Scientist: The target is an ArsR-family transcriptional regulator from Bacillus.

Target sequence: MSNVLEVKTDDIELIKVMSHPVRIQIVSHLTKNGKTNVTELVGLLDLPQSTISQHLTKLKSNKIVQAERRGLEVYYSTISHKANKIVSIVAS

Starting nanobody, numbered sequentially along the chain: DVQLQESGGGLVQAGGSLRLSCAASGSILSFNQVGWWRQAPGKEREFVARITRGGSIKLADSVKGRFTISIDSAENTLALQMNRLKPEDTAVYYCFAVGLLIYWGQGTQVTVSS

In silico complex, binder last:
């Protein structure tokens, strides 16, 4: 039987990564609207592409989103149930 | 929950004008930015215009000089004035707002006949 006080390192890193307004906005958008290309995210958030790409890289390296290349565009979608729940709580 | 509702779409001849409105359930001035995207049949959504809380306006190159974006704080609405409309402006126009999250309206159809 697992100890209810056990905290995994991956869960701490998840919380740290989600602790940014832009990353919350990205994950919330992807959860509600489905996979979205980088060009659309740049336009929606009105931030430099390099900034959006840095946030997407951080989300991807922490297994919160995944990337799929389609032609010249890269599309992102959510893959973390825990991250999606964090966004759901914050959005409420 | 944030609710956005567009109105003012319709059928218009080329060269004509339309004014779109977007009503928000909360204060429209509370968002970091508000604006419009559009989607033509078979195409991806494209940016049209946005206005920030600080009053900075950005328009897509394809609509500069023809479209004007504004906020009516008294009516709590976002407006898009579309002049000298062309058939390529035909699309569903979506209001969007960026606050805690990104919010979208349901869209309003604009059809420009030649």
């Amino acid at each position: 039987m697992s100890n209810v006080l056990e905290v995994k390192t991956d869960d701490i890193e998840l919380i740290k990564v989600m602790s940014h307004p832009v990353r919350i906005q990205i994950v919330s958008h992807l959860t509600k609207n489905g996979k979205t290309n980088v060009t659309e995210l740049v336009g929606l958030l009105d931030l430099p592409q390099s900034t959006i790409s840095q946030h997407l890289t951080k989300l991807k390296s922490n297994k919160i989103v995944q990337a799929e290349r389609r032609g010249l565009e890269v599309y992102y979608s959510t893959i973390s149930h825990k991250a999606n729940k964090i966004v759901s709580i914050v959005a409420s | 929950d944030v609710q956005l509702q567009e109105s003012g779409g319709g059928l218009v001849q080329a060269g004509g004008s339309l004014r779109l409105s977007c009503a928000a359930s909360g204060s429209i001035l509370s968002f970091n930015q508000v604006g419009w995207w559009r989607q033509a049949p078979g195409k991806e959504r494209e940016f049209v215009a946005r206005i920030t809380r600080g009053g900075s306006i950005k328009l897509a190159d394809s609509v500069k000089g023809r479209f004007t974006i504004s906020i009516d704080s008294a009516e709590n609405t976002l407006a898009l004035q579309m002049n000298r409309l062309k058939p390529e402006d035909t699309a569903v126009y979506y209001c969007f707002a960026v606050g805690l999250l990104i919010y979208w309206g349901q869209g309003t159809q604009v059809t420009v006949s030649s």

All structures and effects on binding here are computed predictions, untested by experiment.

What does T52P+L100D do in round one?

Colleague: It is inferior to the starting design by the score. Binder T52, in CDR2, only grazes target D46, while CDR3's L100 brushes target Q25 and V90. The variant has no reliable pose. Proline may strain the loop, or aspartate may be unwelcome beside a nonpolar valine.

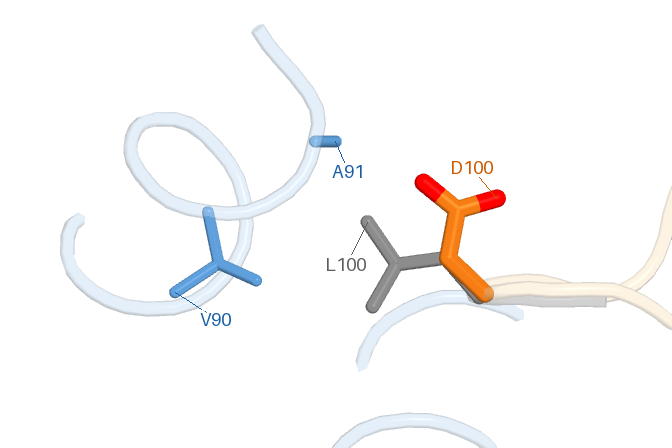
L100D near target V90 and A91, with the old side chain gray, the new one orange and target residues blue. Each close-up shows one of several predicted models, with close polar atoms joined by dashes; only those that persist from model to model count as bonds in the text.

Scientist: How about G99E+I102R, both in CDR3?

Colleague: That also scores as inferior. The G99 backbone originally hydrogen-bonds to target Q25, and I102 rests against target H29, L44 and L45. The variant cannot be placed confidently, but burying charge on this largely hydrophobic helical surface would plausibly be costly.

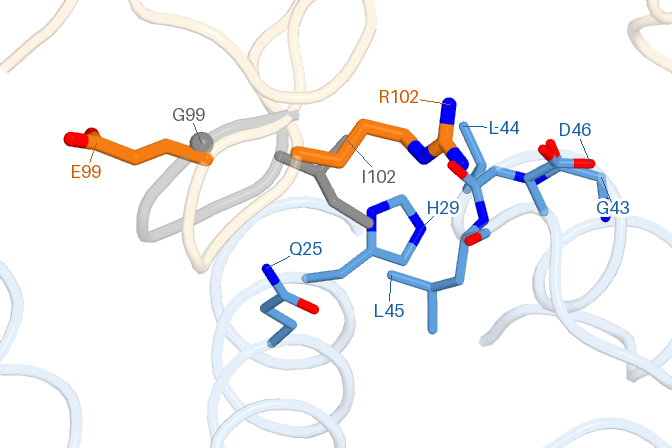
G99E+I102R laid onto the earlier pose, with target Q25, H29, L44 and L45.

Scientist: And N32Q+Q33I in CDR1?

Colleague: This pair is superior by the score and becomes the current lead. Binder position 32 goes from no stable contact to a light touch on target Q25. Position 33 trades a hydrogen bond to the target's L44 backbone for packing against L45. Isoleucine would suit that leucine surface, though the credit belongs to the pair.

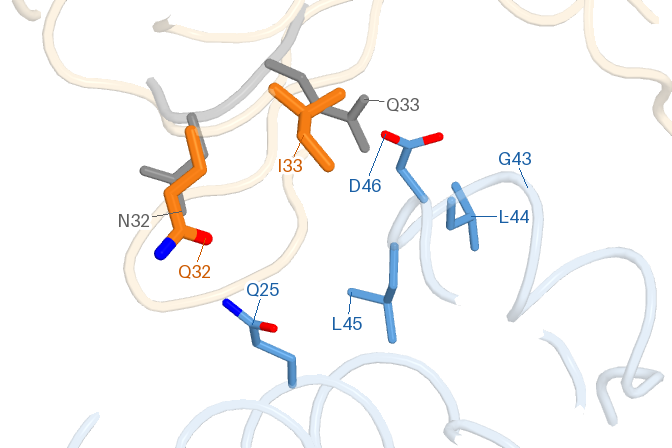
N32Q+Q33I beside target Q25, L44 and L45.

Scientist: What happens with V98A+L101T?

Colleague: The score makes it far inferior to the current lead. In CDR3, V98 lightly touches target Q25, L44 and L45, and L101 lies against target A91. No dependable pose emerges afterwards. Both substitutions remove nonpolar bulk, which may weaken the loop's fit.

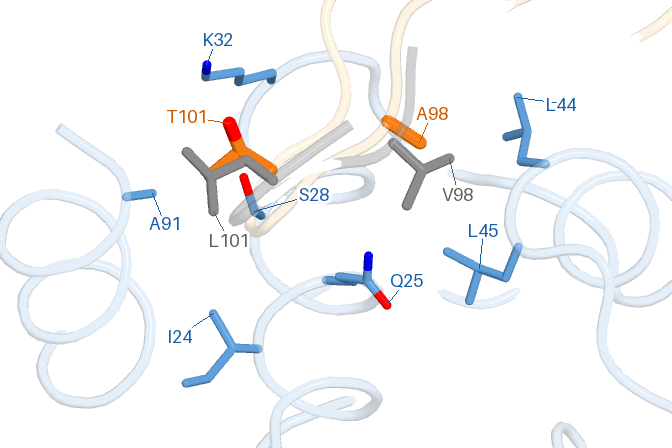
V98A+L101T with target Q25, L44, L45 and A91.

Scientist: What about T52K alone?

Colleague: It is superior by the score, so it joins the current lead. Where threonine scarcely reached target D46, the long, positive lysine forms a salt bridge. Binder R50 already pairs with this loop aspartate, and a second positive partner probably explains the gain.

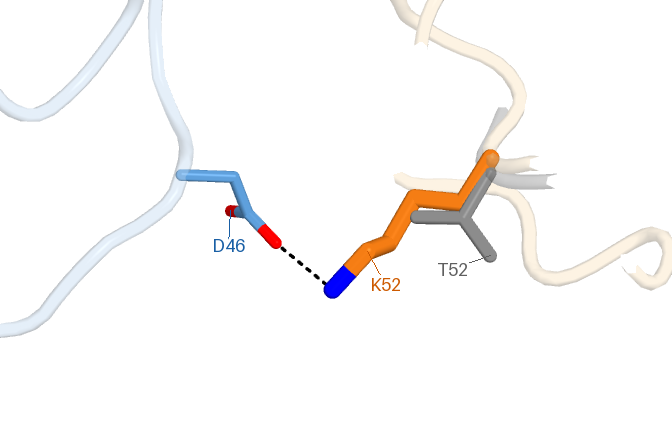
T52K beside target D46.

Scientist: How does R50M+L101E fare?

Colleague: By the score, it is far inferior. Methionine cannot reproduce R50's salt bridge to target D46, and glutamate brings charge to where L101 meets the nonpolar target A91. Either could be responsible, and the pose is too uncertain to show new contacts.

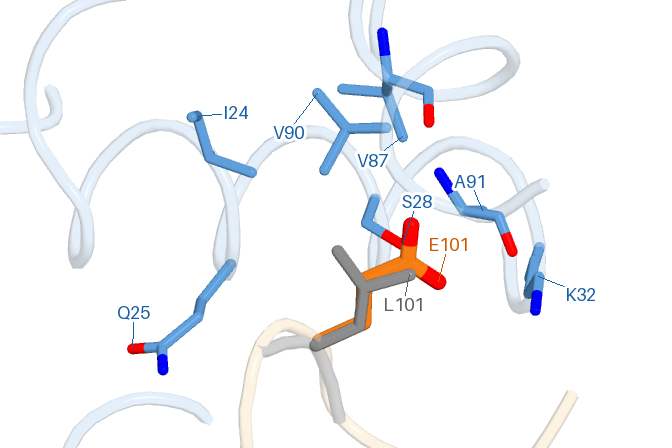
R50M+L101E laid onto the earlier pose, showing position 101 near target S28, V90 and A91.

Scientist: And R50Q+K52N?

Colleague: This round is far inferior by the score too. Both CDR2 residues still reach target D46, but their salt bridges become neutral hydrogen bonds. Binder K58 picks up a salt bridge to D46, while framework R45 loses its own to target E40. I infer that polarity alone cannot replace the positive pair, although the loss at E40 may contribute.

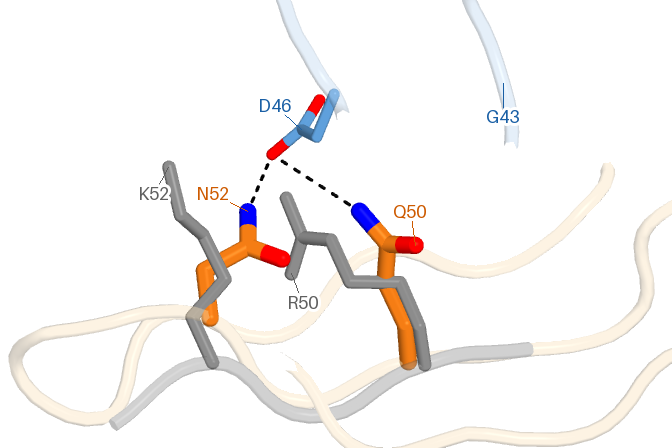
R50Q+K52N with target G43 and D46.

Scientist: What comes of Q32K+L101T?

Colleague: It scores as far inferior. Binder position 32 loses its faint contact with target Q25, while T101 touches both target S28 and A91, where leucine touched only A91. The contacts don't explain so large a drop. Threonine's hydroxyl may be poorly accommodated, but the lysine could also matter.

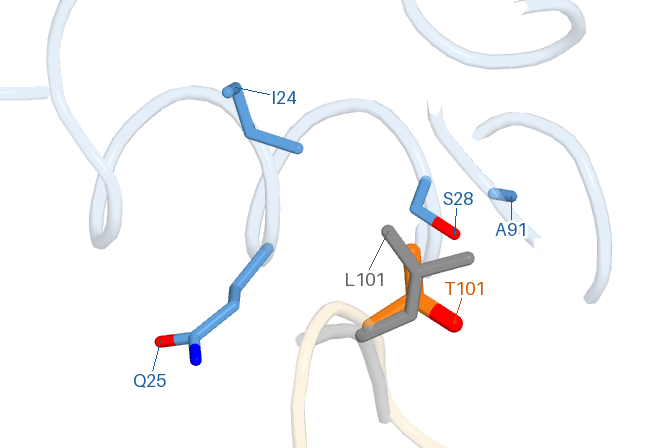
L101T among target I24, Q25, S28 and A91.

Scientist: And L100I+L101V?

Colleague: That combination is superior by the score and is carried into the current lead. I100 keeps leucine's packing against target V90, V101 reaches target S28 as well as A91, and binder V98 now settles against target L45. These beta-branched side chains may seat CDR3 more snugly. Valine resembles threonine without the hydroxyl, which hints at a nonpolar preference at 101, though neither substitution appears alone.

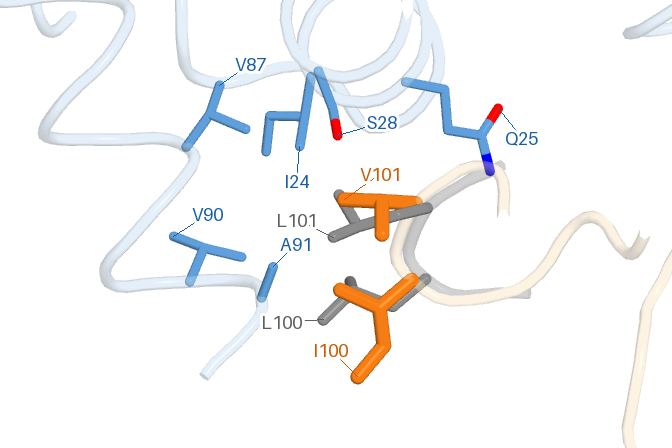
L100I+L101V against target S28, V87, V90 and A91.

Scientist: What does F96D+V98I do?

Colleague: The result is far inferior by the score, with no trustworthy pose. In the current lead, F96 covers target L44 and V98 meets target L45. Replacing an aromatic ring with a charge beside leucine is the likelier problem, but the larger isoleucine could also crowd the site.

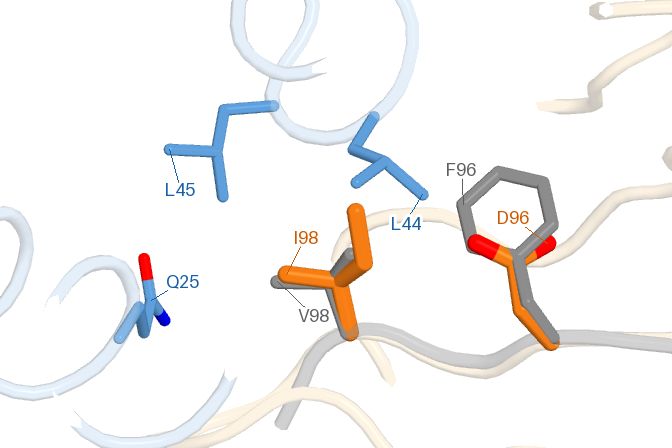
F96D+V98I laid onto the earlier pose, with target Q25, L44 and L45.

Scientist: How about R53S?

Colleague: The score is essentially unchanged, and the current lead keeps R53. Neither side chain makes a lasting target contact at this CDR2 position. Positive charge in this loop seems useful where it can reach a partner.

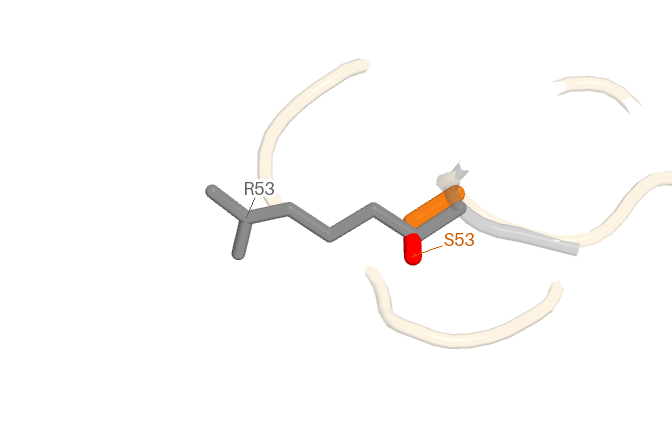
R53S, with no target residue close enough to be drawn.

Scientist: And G99A+I102A?

Colleague: Far inferior, by the score. Alanine is too short to match I102's reach across target H29, L44 and L45. At 99, even a methyl group might disturb the backbone that bonds to target Q25. Without a credible pose, both explanations remain tentative.

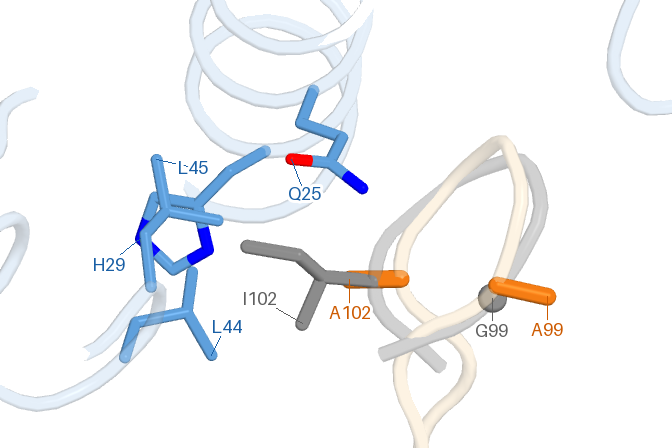
G99A+I102A with target Q25, H29, L44 and L45.

Scientist: What about G99Q by itself?

Colleague: That single substitution scores as far inferior. The backbone hydrogen bond to target Q25 survives, and binder Q32 adds another to Q25, but V98 loses its packing on target L45. Glycine may permit a loop shape that residues with side chains cannot easily adopt, which would fit the glutamate and alanine variants too.

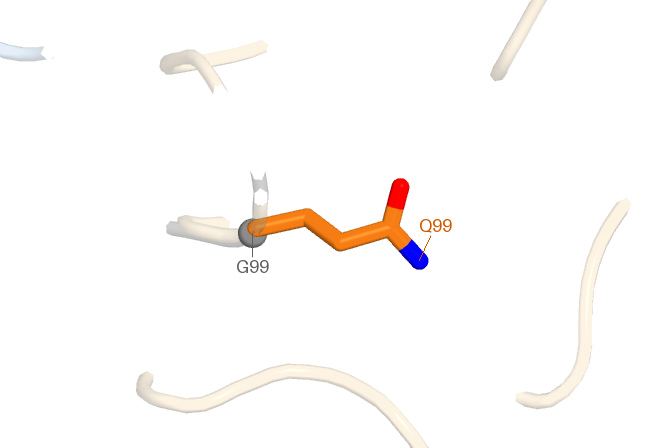
G99Q, with no target residue near enough to be drawn.

Scientist: How does I33R+I100L turn out?

Colleague: The score rates it far inferior. Binder R33 keeps contact with target L45, adds D46, and hydrogen-bonds to the target's L44 and L45 backbones. L100 still meets target V90. However, binder K52, V98 and I102 lose packing on target D46, L45 and H29, respectively, and binder E44 ends up near the like-charged target E40. The new bonds may come at the expense of the wider fit, though reverting position 100 could contribute.

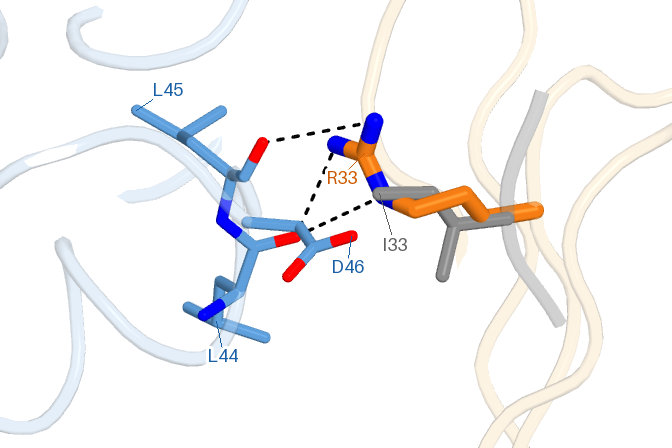
I33R beside target L44, L45 and D46.

Scientist: And K52E+K58H?

Colleague: It comes out far inferior by the score. K52 both lies against target D46 and forms a salt bridge with it, whereas binder K58 only skims it. No pose is convincing afterwards, but glutamate should repel that aspartate, and histidine weakens the nearby positive charge.

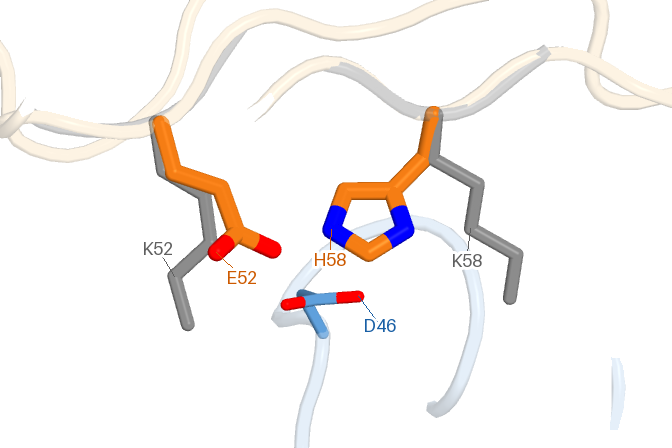
K52E+K58H laid onto the earlier pose, with target D46.

Scientist: What does I102L do?

Colleague: It is inferior by the score. Leucine keeps the contacts with target H29, L44 and L45 and adds Q25, yet binder V98 again comes away from L45. Since the two side chains are isomers, shape appears to matter here as well as hydrophobicity.

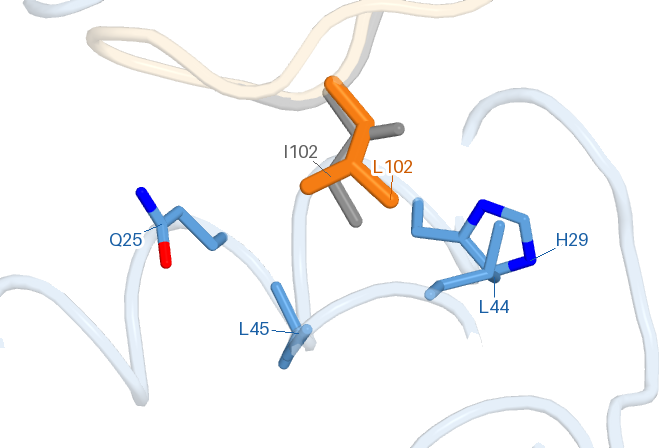
I102L among target Q25, H29, L44 and L45.

Scientist: Which design is best overall?

Colleague: The one carrying N32Q+Q33I+T52K+L100I+L101V. It is far superior to the start by the score, and its predicted interface is moderately confident.

Its sequence is: DVQLQESGGGLVQAGGSLRLSCAASGSILSFQIVGWWRQAPGKEREFVARIKRGGSIKLADSVKGRFTISIDSAENTLALQMNRLKPEDTAVYYCFAVGIVIYWGQGTQVTVSS

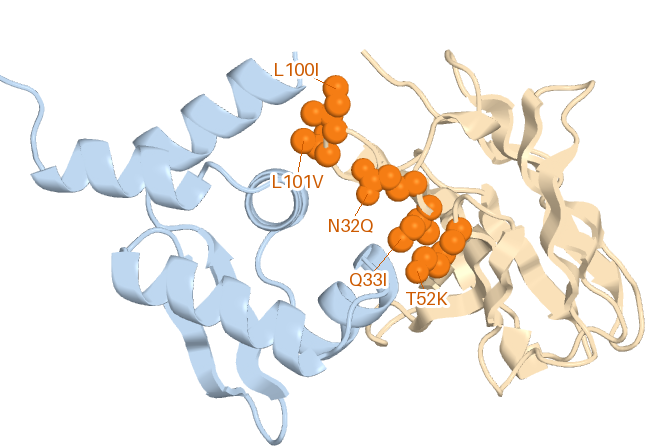
The final complex, with the target pale blue, the binder pale orange and side chains that differ from the start as orange spheres.

Scientist: So what does this target want from a binder?

Colleague: The predictions favor well-fitted hydrophobic cover for target L44 and L45, supplied by binder I33, W37, F96, V98, I102 and W104, with W104 also hydrogen-bonding to target H29. They favor glycine at binder 99, its backbone bonded to target Q25, followed by branched nonpolar residues: I100 against target V90, and V101 against target S28 and A91.

Target D46 appears to want positive partners at binder 50 and 52. In the framework, R45 pairs with target E40, and E44 hydrogen-bonds to target N37 and Y75.

The predictions argue against charging or trimming the hydrophobic CDR3 contacts to alanine, replacing G99, neutralizing or reversing the charges facing D46, and gaining local contacts at the cost of packing elsewhere.